Client: Which surface does my minibinder cover on its target, the acyl carrier protein from Siphonobacter?

Target sequence: MKTSVNHLISSLKKLLNKSFYVYSSVRLNHSFKKDYGLTYQELCELTNELEHLTGQEIAEPSLRSIDTVGDLINAFRSAPLPLQATAVSVPLR

Starting binder sequence: QQQEPFTEEAMRRLLEEFDAEGLRDIRDGKISKADFEEDDLGEDEDSALARLFQAVLDRAAELGFSPANRRILMRHIIELLQRRAAAAAAQQ

Modelled complex:
């Protein structure tokens, strides 16, 4: 199950539009703080919504390192897939 | 740190300008209540709604709005036009 960069960008655009009223172009070098005016708390909320949509989980140190759209995309492309998390959390004994 | 009264006045002017433009598009059937109920609000770049949003953002950039104030402006525009479109639909 591959989450493409295009699917991530599309989901990100929808969340930025609907939840944060950001309707500018989305570019990989755009900063969530400087270009979109998001606070860190809002970035956390945005990331949490993307985690729900993809079934992935972003570690807190990685989240603190996110400044740009490209950083966010890279974090999700590096995150464990839901099958890895499910396999770890399903002991049958 | 000087973002308060100057920006508020410019925002009011932009709201009035784009309220008038949006009402025209609603009367012409180019924007409707249904446009505001989809997850893809303004995603079709050829739509009248997407063009209006882009015009709002272009004007805000020309006037030096911070990114945070652009978000506030867009929220007000969307809420205003959503109400206008709902009212127009109710008159039909």
């Amino acid at each position: 199950m591959k989450t493409s960069v295009n699917h991530l960008i599309s989901s990100l655009k929808k969340l930025l539009n609907k939840s944060f009223y950001v309707y500018s172009s989305v570019r990989l070098n755009h900063s969530f703080k400087k270009d979109y005016g998001l606070t860190y708390q809002e970035l956390c909320e945005l990331t949490n919504e993307l985690e729900h949509l993809t079934g992935q989980e972003i570690a807190e140190p990685s989240l603190r390192s996110i400044d740009t759209v490209g950083d966010l995309i890279n974090a999700f492309r590096s995150a464990p897939l839901p099958l890895q998390a499910t396999a770890v959390s399903v002991p049958l004994r | 740190q000087q973002q308060e009264p100057f920006t508020e006045e410019a925002m009011r002017r932009l709201l009035e300008e784009f309220d008038a433009e949006g009402l025209r598009d609603i009367r012409d059937g180019k924007i409707s209540k249904a446009d505001f109920e989809e997850d893809d609000l303004g995603e079709d770049e050829d739509s009248a709604l997407a063009r209006l949003f882009q015009a709002v953002l272009d004007r805000a950039a020309e006037l030096g709005f911070s990114p945070a104030n652009r978000r506030i402006l867009m929220r007000h525009i969307i809420e205003l036009l959503q109400r206008r479109a709902a009212a127009a639909a109710a008159q039909q």

Consultant: It covers a tyrosine-rich loop and neighboring residues. Binder helices 3 and 4 gather around target Y23, and helix 4 also meets target F20 to V22, D35 to L38, and E42. A binder loop reaches target K18. All structures and binding changes here are computed by a model, not measured. The baseline is the best design so far, initially your starting sequence.

Client: Following P to D at position 67, R to I at 71 and M to I at 74, how does the binder compare with the baseline?

Consultant: In helix 4, P67 rests against target D35 and Y36, and M74 against Y23. R71 hydrogen-bonds to the target backbone at F20 and G37, touches V22 and L38, and forms a salt bridge with E42. Predicted binding is far worse, with no reliable placement on the target. Isoleucine cannot make arginine's polar bonds, and aspartate may repel target D35, but the effects cannot be separated.

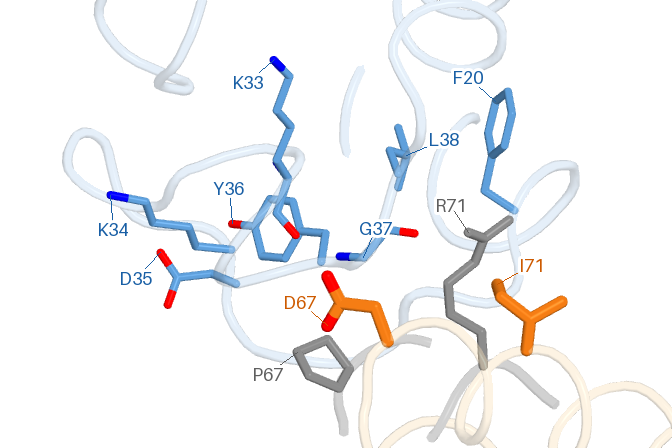
R to I at 71 and P to D at 67, overlaid on the earlier pose near target F20 and D35 to L38, with old side chains gray, new ones orange and target residues blue. Throughout, dashed lines are the polar contacts of just the one model drawn; the text counts only contacts that most of the models share.

Client: How does binding shift, if at all, with L to A at position 57, P to N at 67 and E to R at 79?

Consultant: L57, in helix 3, touches target Y23, P67 meets D35 and Y36, and E79 grazes Y21. Predicted binding shifts sharply downward, and the model cannot settle on a pose. Losing two nonpolar contacts could explain it, though no single mutation is isolated.

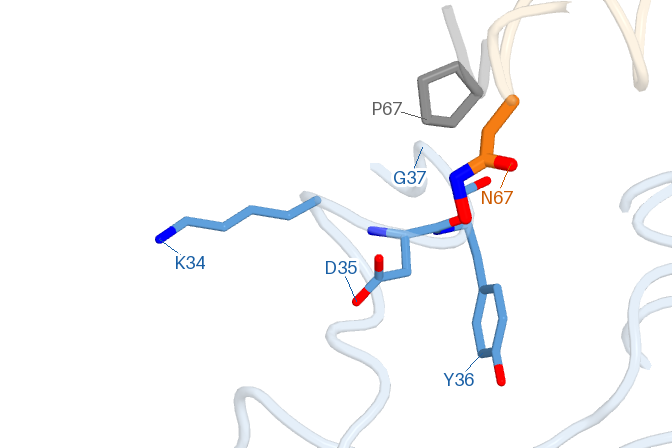
P to N at 67, beside target K34 to G37.

Client: What consequence does A to V at position 88 have?

Consultant: A88, late in helix 4, has no lasting target contact. Predicted binding is essentially unchanged. Valine makes no contact either, and the baseline stays.

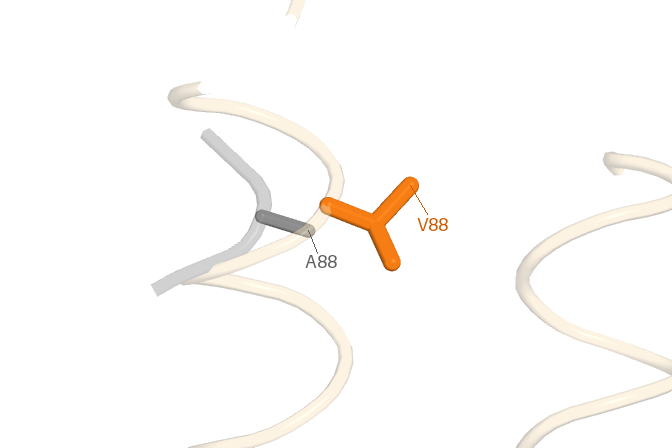
A to V at 88, with no target residue close enough to draw.

Client: What does R to M at position 70 do to affinity?

Consultant: R70, in helix 4, does not engage the target steadily. The mutation raises predicted affinity, and this design becomes the baseline. Methionine also stays off the target, so contacts do not explain the gain. It might steady the helix beside binder R71.

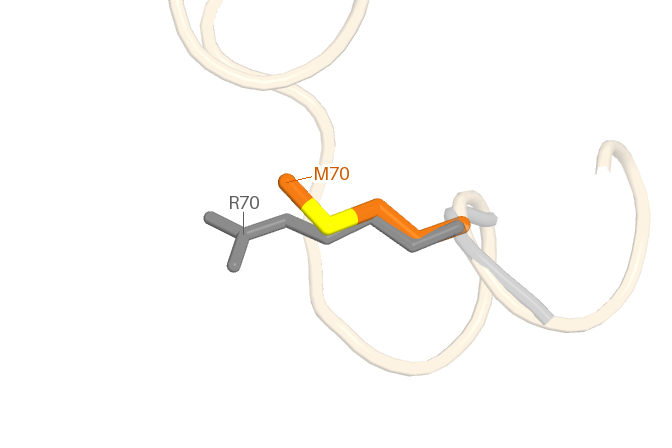
R to M at 70, with no target residue in range.

Client: How does the design with E to N at position 79 compare?

Consultant: E79, in helix 4, only brushes target Y21. The design is predicted to bind comparably and is not kept. That faint contact goes, as does the contact of binder R71 against target F20, suggesting that neither contributes much.

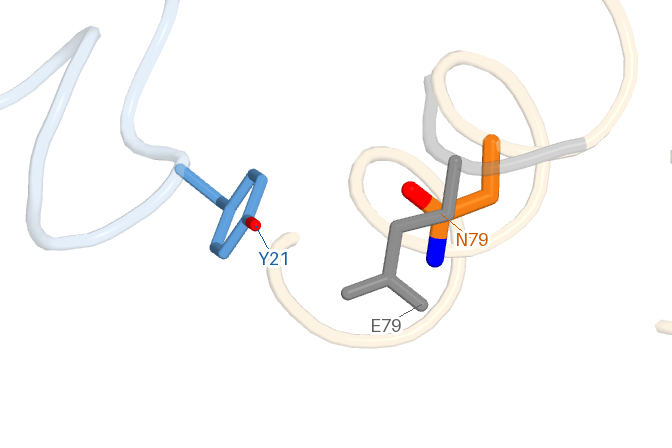
E to N at 79, near target Y21.

Client: Does binding shift with E to F at position 43, F to W at 53 and L to A at 57?

Consultant: Loop residue E43 skims target K13 and N17, while F53 and L57 lie against Y23. Predicted binding shifts far downward. F43 leans on target K13 and W53 still meets Y23, but A57 falls short, and binder D39 loses its salt bridge to target K18. Both designs with A57 fare badly, which suggests leucine matters, although each carries other mutations.

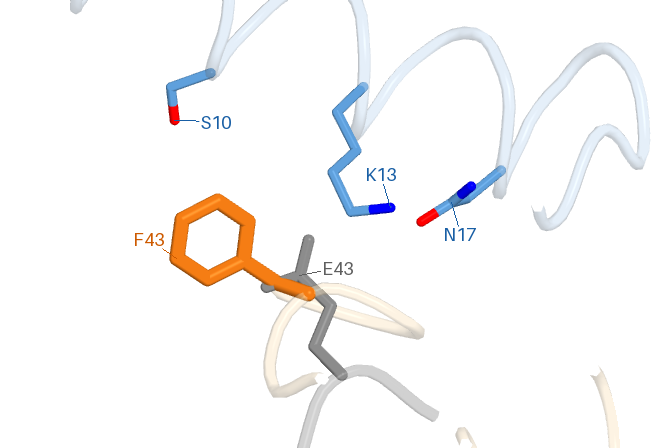
E to F at 43, beside target S10, K13 and N17.

Client: What follows from A to L at position 68, R to Y at 71 and M to Y at 74?

Consultant: A68 grazes target G37, R71 bonds to the F20 and G37 backbone and to E42, and M74 touches Y23. Predicted binding becomes much weaker, with no dependable pose. Tyrosine lacks arginine's charge, and the larger side chains may crowd this face of helix 4.

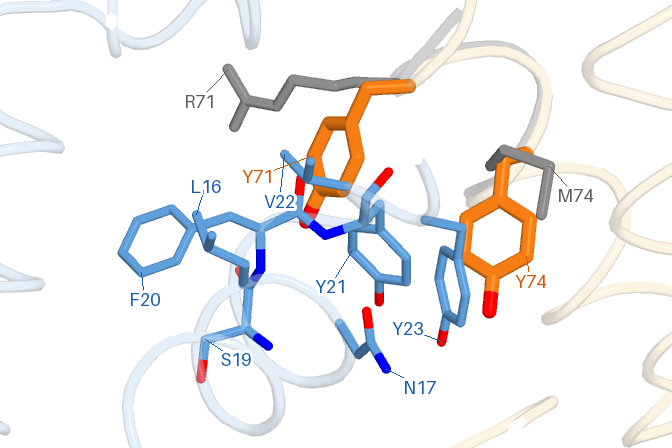
R to Y at 71 and M to Y at 74, overlaid on the earlier pose beside target N17 and F20 to Y23.

Client: What does E to P at position 79 do to affinity?

Consultant: E79 has just its light touch on target Y21. The mutation lowers predicted affinity greatly. Proline makes no steady contact, but neither does the tolerated asparagine. The likelier cause is that proline, lacking a backbone NH, disrupts helix 4 next to binder I78.

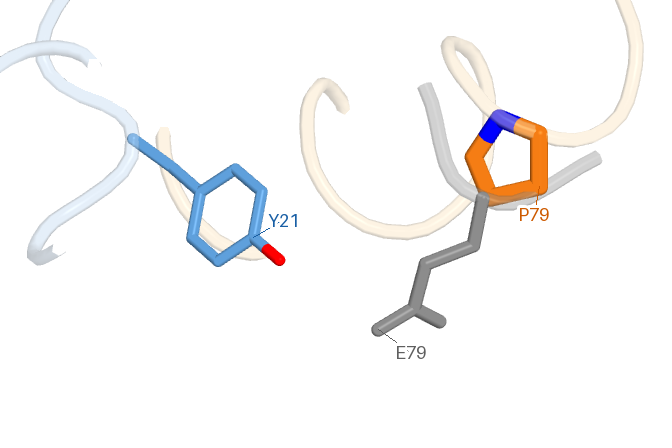
E to P at 79, near target Y21.

Client: Following L to I at position 41, E to Q at 43 and A to E at 68, how does the binder compare?

Consultant: All three have marginal contacts: loop residue L41 with target N17 and Y23, E43 with K13 and N17, and A68 with G37. The design is predicted to bind better and becomes the baseline, retaining M70. The backbone of I41 now hydrogen-bonds to target Y23, Q43 settles against N17, and E68 against G37, while binder R71 loses its side contact against target F20. Firmer contacts around the rim plausibly help, but no one mutation can take the credit.

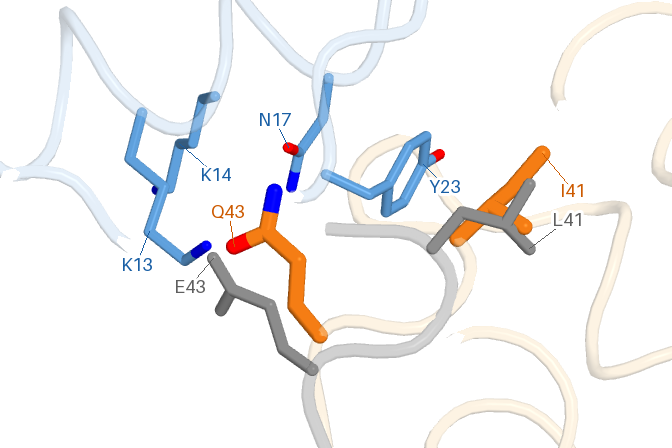
E to Q at 43 and L to I at 41, with target K13, K14, N17 and Y23.

Client: Is there a shift with I to V at position 78?

Consultant: I78, in helix 4, sits against target Y21 and Y23. Predicted binding shifts downward. Valine reaches both rings, and contacts appear between binder D39 and target K14, and binder R71 and target F20. Still, being one carbon smaller, it probably fills the space by the tyrosines less well.

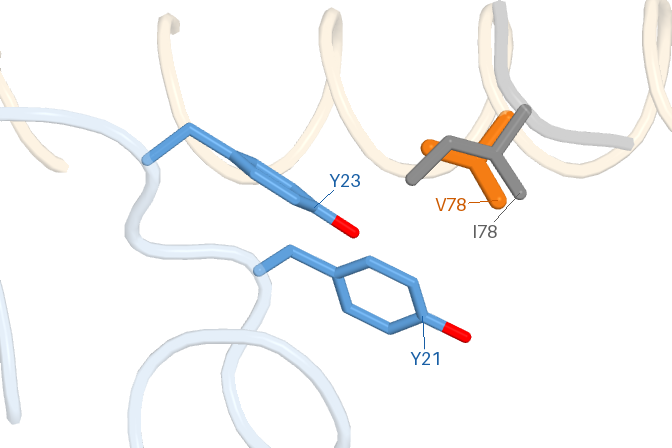
I to V at 78, against target Y21 and Y23.

Client: What is the consequence of D to N at position 40, Q to E at 54 and Q to R at 82?

Consultant: Loop residue D40 lies against target K14, while Q54 in helix 3 and Q82 in helix 4 have no stable contacts. Predicted binding becomes far weaker. The binder changes position, none of the new residues holds the target, and binder E68 leaves target G37. Removing a negative charge beside a lysine may contribute.

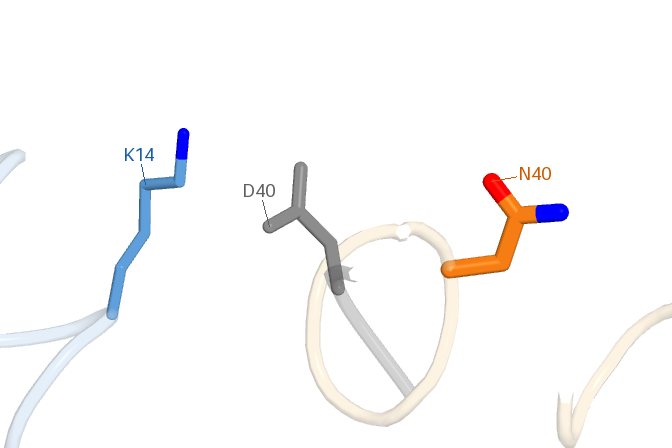
D to N at 40, near target K14.

Client: What does Q to R at position 82 do by itself?

Consultant: Q82 stands clear of the target. Predicted affinity holds steady, arginine also stays clear, and the baseline remains. This points to position 40, position 54 or the combination as the source of the previous drop.

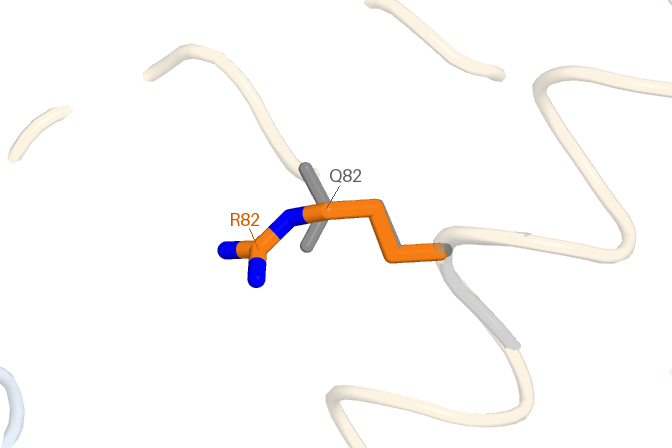
Q to R at 82, with no target residue near enough to show.

Client: How does D to L at position 25 compare?

Consultant: D25, in helix 1, is off the interface. The design is expected to bind comparably and is not adopted. Leucine finds no target contact either.

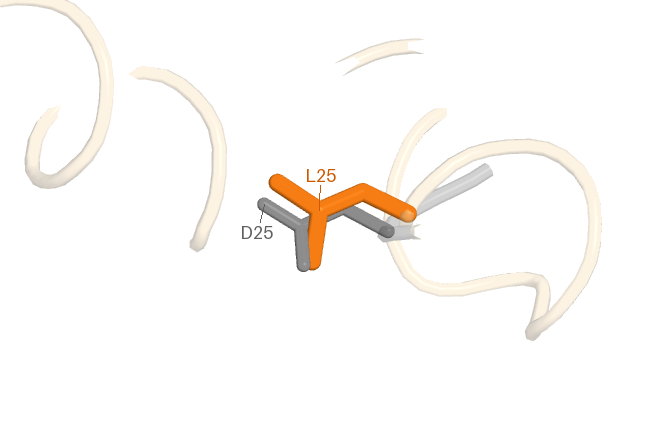
D to L at 25, with no target residue within drawing range.

Client: How does binding shift, if at all, with D to Y at position 40?

Consultant: D40 rests on target K14. Predicted binding shifts steeply downward. Tyrosine lies against target N17 instead, and the salt bridge from binder D39 to target K18 disappears. Both asparagine and tyrosine remove the charge here, so an acidic loop probably suits these lysines.

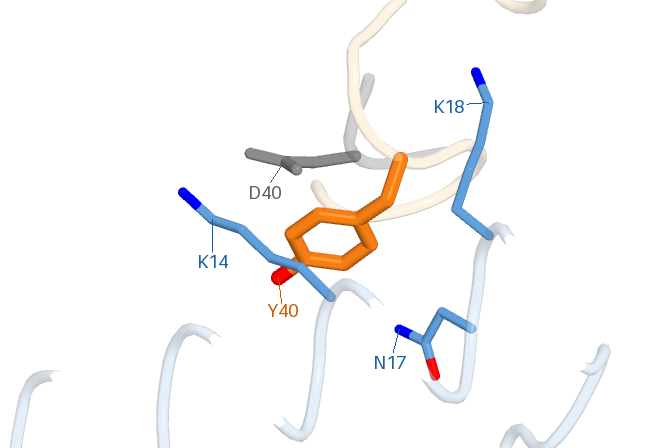
D to Y at 40, among target K14, N17 and K18.

Client: What consequence does I to F at position 41 have?

Consultant: I41 hydrogen-bonds through its backbone to target Y23. Predicted binding becomes weaker. Phenylalanine loses that bond and only skims Y23. A side chain can influence where its backbone sits, and the bulky ring may push the loop out of line.

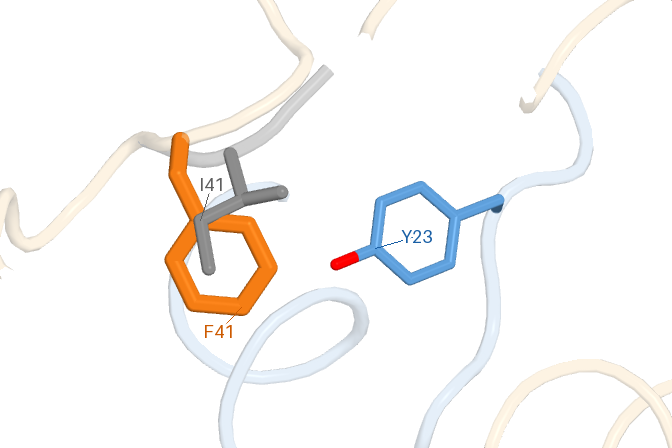
I to F at 41, beside target Y23.

Client: What does F to Y at position 53 do to affinity?

Consultant: F53, in helix 3, presses against target Y23. The mutation lowers predicted affinity. Tyrosine keeps the contact, so the cause is not obvious. Its hydroxyl may fit poorly in a snug, nonpolar spot, which would also be consistent with the poor design containing the larger tryptophan.

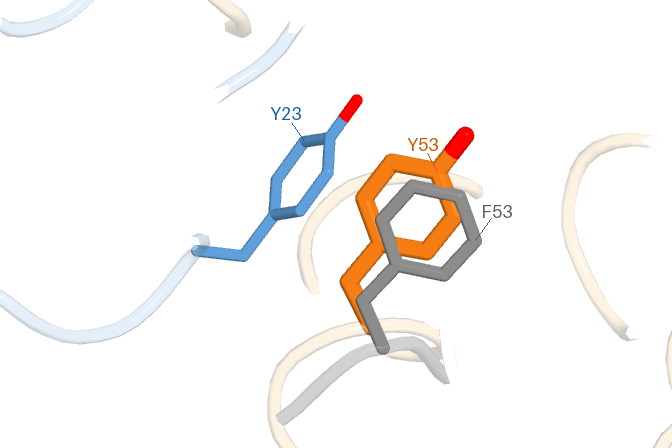
F to Y at 53, against target Y23.

Client: Following D to S at position 28, A to G at 50 and L to R at 80, how does the binder compare?

Consultant: These sit in helices 1, 3 and 4, none in steady contact with the target. Predicted binding is worse. The replacements make no contacts either, and binder Q43 even gains a hydrogen bond to target N17. Glycine in a helix, or a charge replacing leucine, might loosen the binder's own fold.

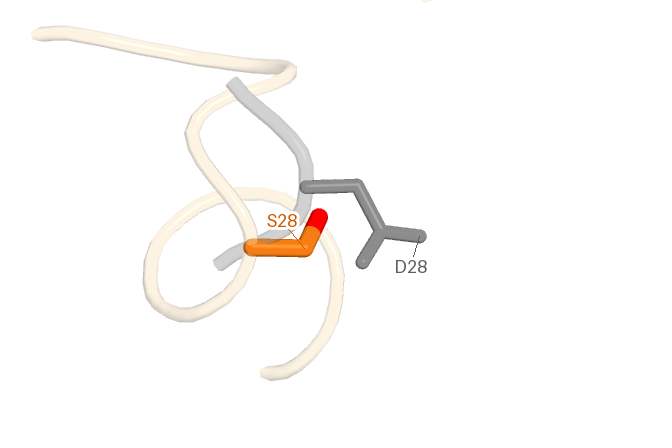
D to S at 28, with no target residue close enough to appear.

Client: Does binding shift with R to Q at position 71?

Consultant: R71 hydrogen-bonds to the target backbone at F20 and G37, touches V22 and pairs with E42. Predicted binding shifts far downward, and no trustworthy pose emerges. This design isolates the arginine. Glutamine can donate hydrogen bonds, but it is shorter and uncharged, so reach and charge both likely matter. That also fits the designs with isoleucine or tyrosine here.

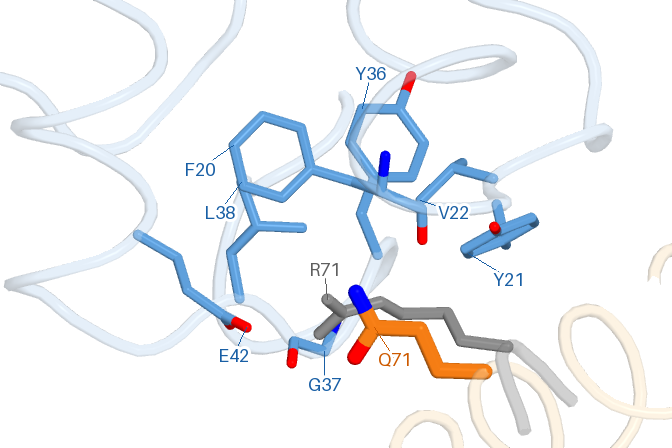
R to Q at 71, overlaid on the earlier pose among target F20, V22, G37 and E42.

Client: What follows from K to H at position 33, I to V at 78 and Q to R at 82?

Consultant: K33, in helix 2, and Q82 are off the interface, while I78 meets target Y21 and Y23. Predicted binding becomes weaker. V78 retains both contacts, H33 and R82 add none, and binder D39 loses its salt bridge to target K18. Judging from the single mutations, valine is the likeliest cause, though histidine is untested alone.

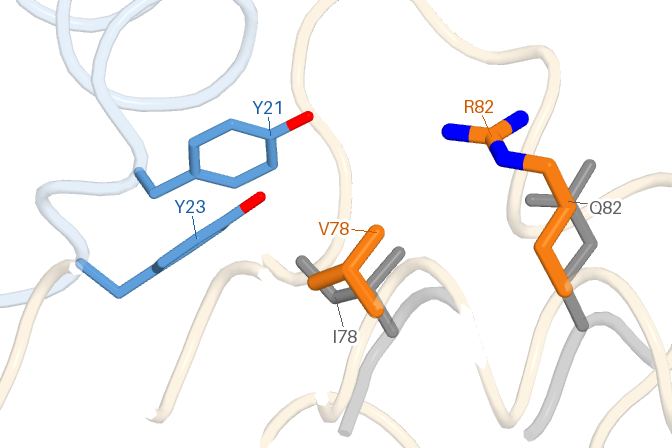
I to V at 78 and Q to R at 82, with target Y21 and Y23.

Client: Which design is best overall?

Consultant: The one combining R to M at position 70 with L to I at 41, E to Q at 43 and A to E at 68. It is predicted to bind better than the starting design, and its interface is modelled with confidence.

Final sequence: QQQEPFTEEAMRRLLEEFDAEGLRDIRDGKISKADFEEDDIGQDEDSALARLFQAVLDRAAELGFSPENMRILMRHIIELLQRRAAAAAAQQ

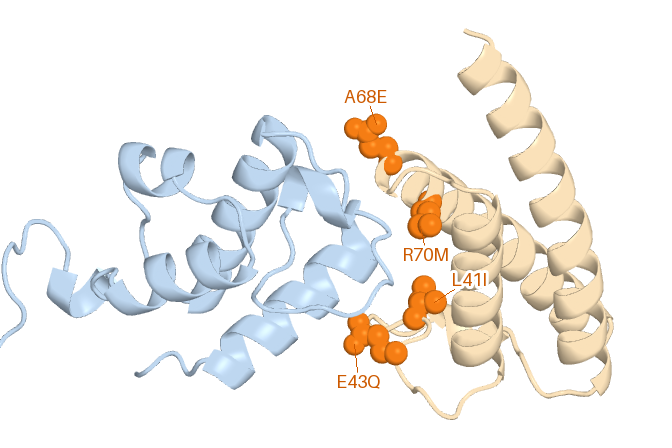
The final complex, with the target pale blue, the binder pale orange and side chains that differ from the start as orange spheres.

Client: What does this target want from a binder?

Consultant: The predictions favor arginine at binder position 71, linking the target's F20 and G37 backbone with E42. They favor closely fitting nonpolar side chains around target Y21 and Y23, with phenylalanine at 53 and isoleucine at 78 each beating a near relative. Binder L57 and M74 complete that cluster, and P67 covers target D35 and Y36, though these three are changed only in combinations. Binder R75, against target Y21, is untested.

In the binder loop, they favor acidic D39 and D40 facing target K18 and K14, with I41, Q43 and helix residue E68 as a set around the rim. Methionine is favored at 70 despite having no steady contact. They disfavor replacing R71, shrinking I78, adding a hydroxyl at 53, placing aromatic rings at 40 or 41, and putting proline in the middle of helix 4.